User: The target is ribosomal RNA small subunit methyltransferase H from Pseudomonadota, and the starting design is a 63-residue minibinder.

Target sequence: MHKPVLLDEAIKFIPKKNKLNIIDATYGGGGYSKKILKLKNLNQLIAIDRDPEVNYFAKLNNYKKFKFIEGNFSQIDKIIKSYQLKKKLLGFDAIIFDLGISSNQLNDSRRGFSFDIEGPLDMRMNQKLGISAYDLVNTFNEKEIANIIFKYGEERFAKKIAKEIVNYRKKSLIKTTYELASIIKSKINKLSKKNPATKTFQALRIFVNNELNDFKEALTKSEKLLLPGGRIIVVSFHSLEDRLVKDFFNHKSGKRWRSSRHFPEYADTGSSTLKLITKKVIRPDEKELSTNPRSRSAKLRVAEKLGKLNEN

Starting binder: MKVFTKEEVKKYFREYEALKDIEDKLFYLKELFIKKKKEFGEEVTGRKFFREFREGSNIISEE

Predicted complex (target, then binder):
């Protein structure tokens, strides 16, 4: 039940060599790290999580091969630097991203991630910093809210939802997950069996936590941290995450550069720094789909750093 | 406590208005809020910050 989606598949892509240095960029419940710690050829495993509520590091930090570091993976190079120098690590053989929110975050009503549990509108992965979902829905103007919902939720009813949010808050501030979900449901046709608040909650979460921009920075920095032959391994859970990975891997693999709002446009370099290991995205097999309901939208992509860093 | 001086909000509102892409505007607001929250701590609520920021258009029109 707490097994990460595509865990076994992702682990198989870790390079087969001695003295592996690995980063688990999304520690969460520790599923990836626990499996990686069993590898006979592991030299060092660094695990990162931005959520201060993650408390698994004390139990595992007694291992000589393991270090947990609280931090935002958008700063992956900075936050690991001291330990990297201490252990004399020249680079990494695998950097693993299991995107999305943890079960601990989802099940804690005080965090406000779920419309299935009544709680304050927060949605911050680090509650000490940044704008909350409460601030967003009660203070952003209608156009701003609509843009967030449309862009980060891909919700075609974004304008309608934003209008109702603004109208509602004229009479009473929107304080809880249930209140927000109710507002959304009042304006969405129930042609689908899915909860109509899902895309809006996803959108608010992504904006509040800067999830896509942080991951974009993490990918760029991870490429620099890899040893030749090292791999970036990503499990994504929605189309926006997957598109970002796909665009980054395609750009770095020597394809003709195309405009992408996530990566700056530049002239065709004629060079590449990564090669695609997964030519097509890997999805869960039927067994995993039947036993893990979170696997439905999961996608795995892998790219490998080339031995030559420059080609002209 | 005020989050912005008159000169600050005037400058920041103009910078915000000059951005063409709404996503750039949204990112600007989020970064500015984080900056002010770090500067003044928990006294900076979203309601206080945005109320003062939105008044920037009125301050500019007084020119």

What is the site like?

Reply: It is largely helical. The target offers nonpolar side chains such as I131, F140 and F207 among polar and charged ones such as T139, N141, E144 and R169. All structures and binding effects here are computed predictions, not experimental measurements.

User: What does I22→V + G56→A do to the starting binder?

Reply: This variant ranks better and becomes the reference, the design that later edits build on and are compared with. The start has no reliable placement on the target. Now V22, in binder helix 2, rests against target N147, while A56, in helix 3, makes no lasting contact. Alanine may steady the helix better than glycine, but neither edit can be credited alone.

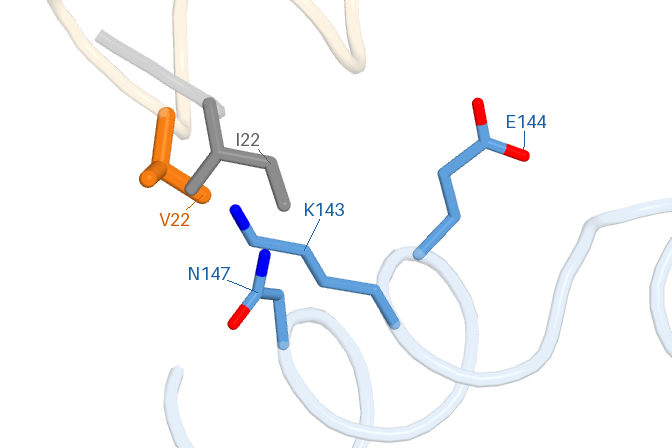
I22→V near target K143, E144 and N147, with the old side chain gray, the new one orange and target residues blue. Here and below, any dashes link polar atoms that lie close in one sampled model; a bond that most other predictions lack is treated as absent in the text.

User: And E23→P?

Reply: Computed binding goes down sharply, so E23 stays. In helix 2, this glutamate hydrogen-bonds to target Y152, whereas the proline variant cannot be placed with confidence. Losing that bond is a plausible cause, and proline may also distort the helix.

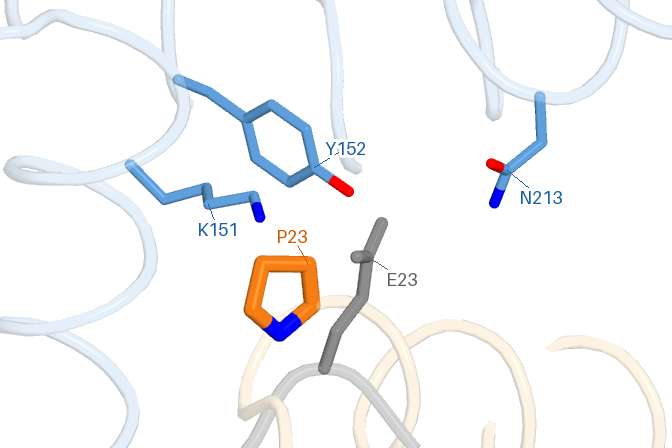
E23→P with target K151, Y152 and N213.

User: How does G46→E fare?

Reply: It ranks far worse and is dropped. Binder G46, in helix 3, only grazes target D135 and T139, and with glutamate no dependable binding mode emerges. The larger, negative side chain probably lacks room and may repel D135.

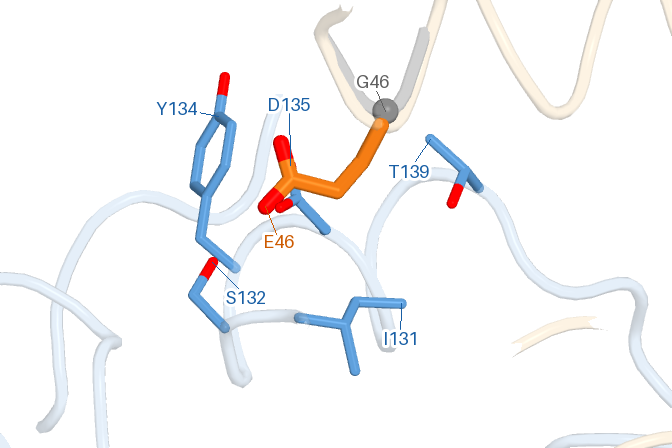
G46→E overlaid on the reference pose, near target I131, Y134, D135 and T139.

User: What about F13→K?

Reply: The modelled interface improves greatly, making this the reference. Neither residue at this helix 1 position holds a contact with the target, so direct contacts don't explain the gain. Elsewhere, binder E23 gains packing with target K151, L29 with E144, and F33 with T139. Binder K37 is no longer near the like-charged target R124, while binder R47 and F50 lose contact with target L173 and F140, respectively. The edit may indirectly help seat helix 2.

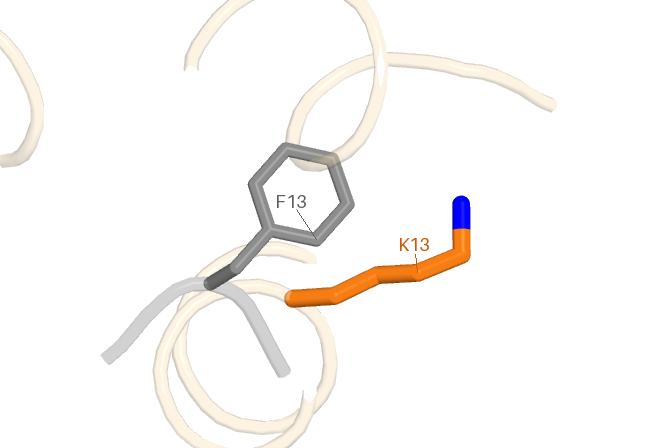
F13→K, with no target residue near enough to draw.

User: What happens with E23→Y?

Reply: It is predicted to be strongly deleterious, and the reference stands. Binder E23 lies against target K151 and Y152 and hydrogen-bonds to the latter. With tyrosine, the placement becomes uncertain. Tyrosine can hydrogen-bond too, but presumably cannot match glutamate's geometry or its charge beside the lysine.

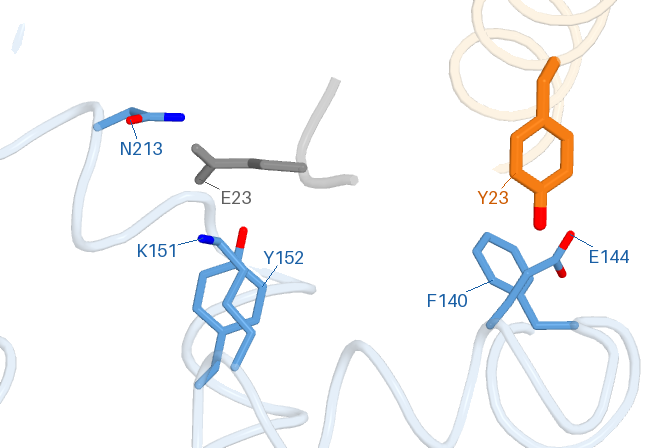
E23→Y overlaid on the reference pose, with target residues including K151, Y152 and N213.

User: And F33→H?

Reply: The variant ranks worse, so F33 is kept. Both rings, in binder helix 2, contact target I131, D135 and T139. Histidine adds a hydrogen bond to T139, and binder K30 gains packing against target V208. Those additions apparently fail to make up for phenylalanine's larger nonpolar surface.

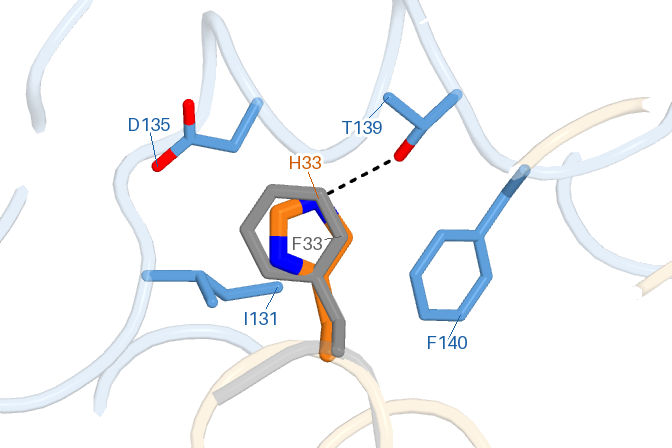
F33→H among target I131, D135, T139 and F140.

User: What comes of K30→Y + I34→S?

Reply: The modelled interface deteriorates severely, and both edits are discarded. In helix 2, binder K30 lies along target I131 and F207 and hydrogen-bonds to the backbone of F207 and V208, while binder I34 covers target G130. The variant has no convincing pose. Tyrosine probably cannot reproduce lysine's backbone bonds, and serine offers less packing surface, but their effects aren't separated.

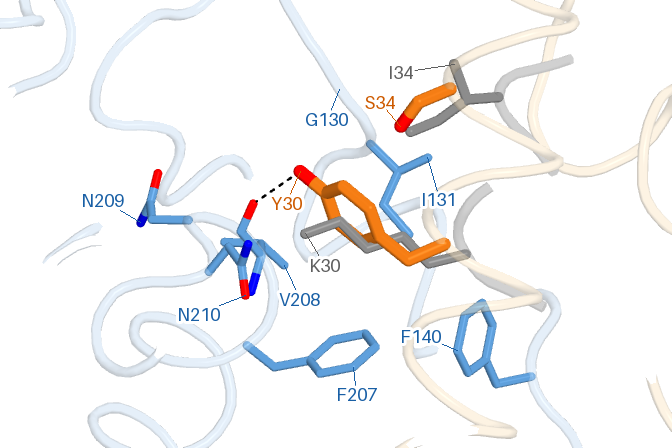
K30→Y + I34→S near target G130, I131, F207 and V208.

User: How about E23→I?

Reply: This variant is predicted to bind far more weakly and is set aside. The reference's contacts with target K151 and Y152 give way to an uncertain placement. Proline, tyrosine and isoleucine differ widely in shape but all lack a carboxylate, which suggests that this group matters here.

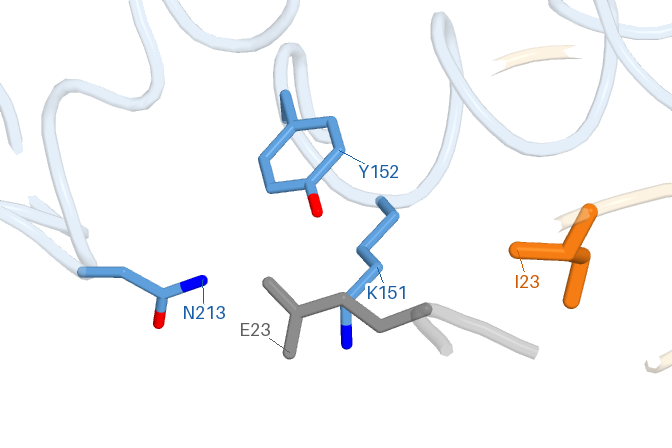
E23→I overlaid on the reference pose, beside target K151, Y152 and N213.

User: What does L29→A do?

Reply: Computed binding goes down steeply, so leucine remains. From helix 2, binder L29 reaches target F140 and E144, and the alanine variant finds no well-defined position. A methyl group is probably too short to fill that space.

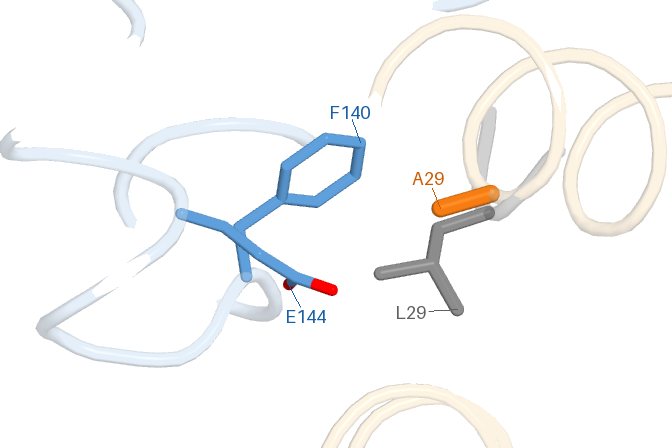
L29→A facing target F140 and E144.

User: And K30→M + I34→T?

Reply: The pair ranks far worse and is not adopted. No trustworthy pose replaces the reference's contacts around target G130, I131, F207 and V208. Methionine resembles lysine's stem but lacks the amino group that bonds to the target backbone, and threonine is smaller and more polar than isoleucine. Either loss could be responsible.

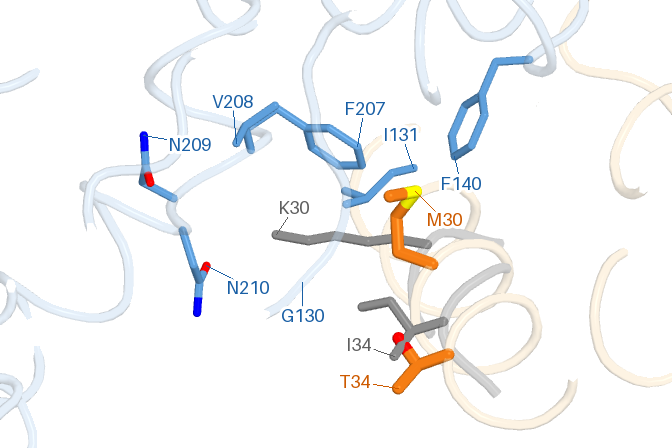
K30→M + I34→T overlaid on the reference pose, near target G130, I131, F207 and V208.

User: What is the effect of R54→L?

Reply: Much weaker binding is predicted, so R54 stays. This helix 3 arginine hydrogen-bonds to the backbone of target N138 and leans on T139 and R169. Leucine removes a positive charge close to R169, yet leaves the binder without a reliable pose. Arginine's reach and hydrogen bond seem to outweigh any repulsion.

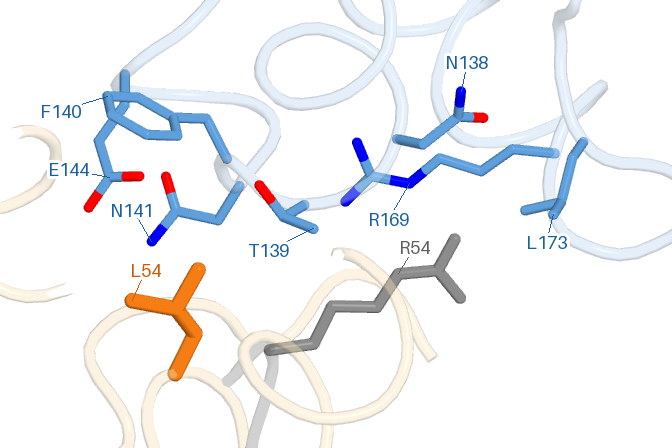
R54→L overlaid on the reference pose, with target residues including N138, T139 and R169.

User: How does E63→D compare?

Reply: It is predicted to be about neutral, and the reference keeps E63. At the binder's terminal loop, either acid forms a salt bridge with target K143. A flexible chain end can probably accommodate the shorter side chain.

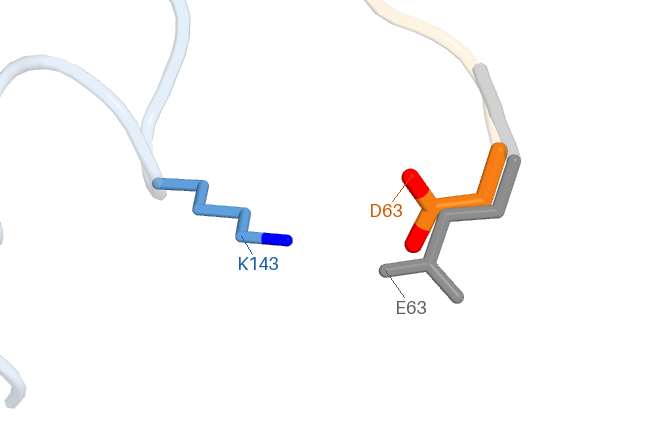
E63→D beside target K143.

User: What about L29→F + F33→Q?

Reply: The modelled interface deteriorates greatly, and neither edit carries forward. In the reference, binder L29 meets target F140 and E144, and binder F33 meets I131, D135 and T139. The variant's placement is unresolved. Phenylalanine may crowd position 29, or glutamine may be too polar at 33, as histidine seems to be.

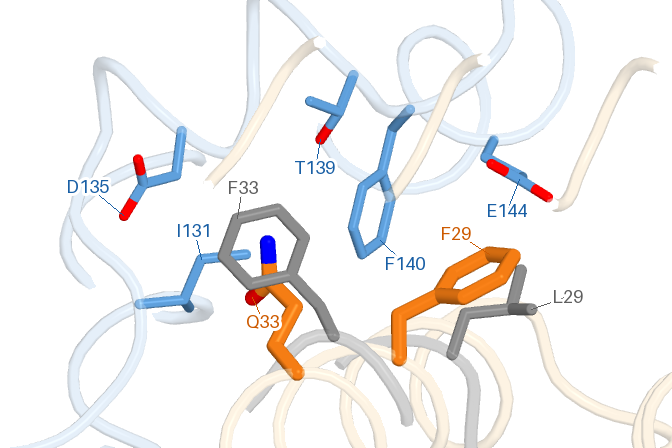
L29→F + F33→Q overlaid on the reference pose, with target I131, D135, T139, F140 and E144.

User: And F53→L + R54→Y?

Reply: This variant ranks far worse, leaving the reference unchanged. In binder helix 3, F53 touches target T139, but L53 has no steady partner. Y54 lies against target N141, giving up arginine's contacts with N138, T139 and R169. The binder shifts: its F50 trades target Y134 and N138 for F140, and its S61 loses a hydrogen bond to N141. New packing by binder K30 and I34 apparently doesn't compensate, though neither edit can be blamed alone.

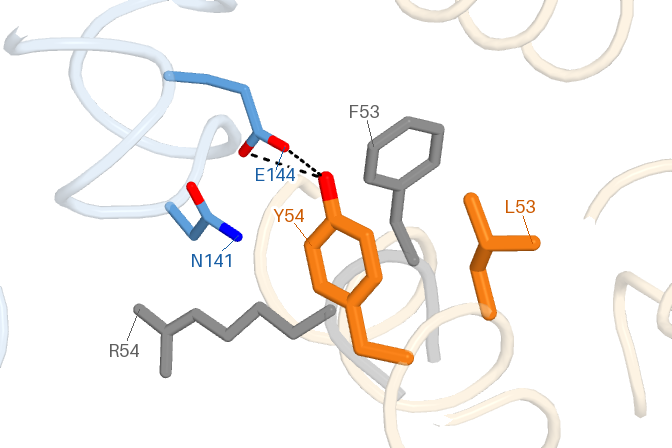
F53→L + R54→Y near target N141 and E144, with the reference binder overlaid on the new pose.

User: What does S61→D do?

Reply: Computed binding goes down by a large margin, so serine is retained. Binder S61, in helix 3, hydrogen-bonds to target N141, whereas aspartate makes no persistent contact. The pose moves, and binder L26, F27 and R47 gain contacts, but L29 leaves target F140 and E144, and F33 leaves T139. A small, neutral hydroxyl probably suits this spot better than a charge.

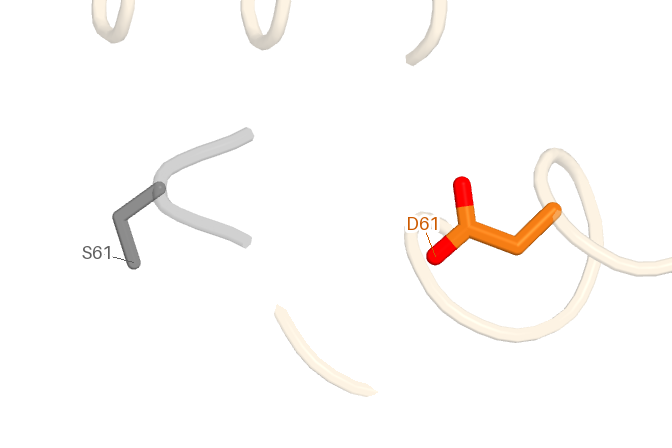
S61→D with the reference binder overlaid on the new pose and no target residue close enough to show.

User: Which design is best overall?

Reply: The one carrying I22→V + G56→A + F13→K. It ranks far better than the start, and its interface is confidently predicted.

Final sequence: MKVFTKEEVKKYKREYEALKDVEDKLFYLKELFIKKKKEFGEEVTGRKFFREFREASNIISEE

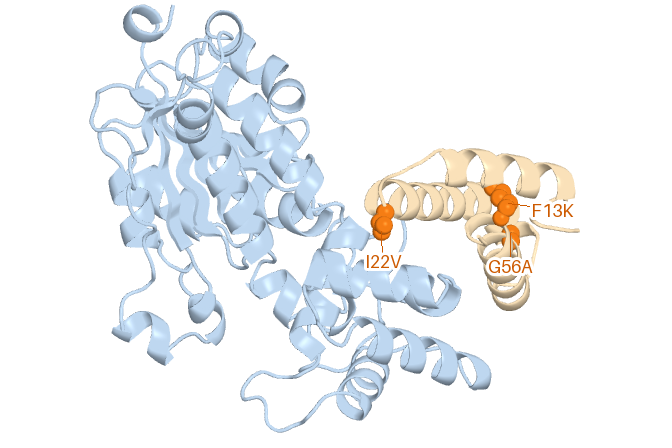
The final complex, with the target pale blue, the binder pale orange and side chains that differ from the start as orange spheres.

User: What does this target want from a binder?

Reply: The predictions favor a nonpolar face across binder helices 2 and 3. Binder L26, F27 and L29 cover the region around target F140, E144 and F207, flanked by V22 and I34. Aromatic binder residues F33, F50 and F53 gather around target T139.

They also favor specific polar partners: glutamate at binder position 23 for target Y152, arginine at 54 for the N138 backbone, serine at 61 for N141, and probably lysine at 30 for the F207 and V208 backbone. Binder S57 bonds to target E144, and either acid at 63 serves K143. Away from the interface, lysine is preferred to phenylalanine at 13.

The predictions argue against shrinking binder L29, making F33 polar, putting a bulky acid at G46, or giving up the hydrogen bonds of E23, R54 and S61.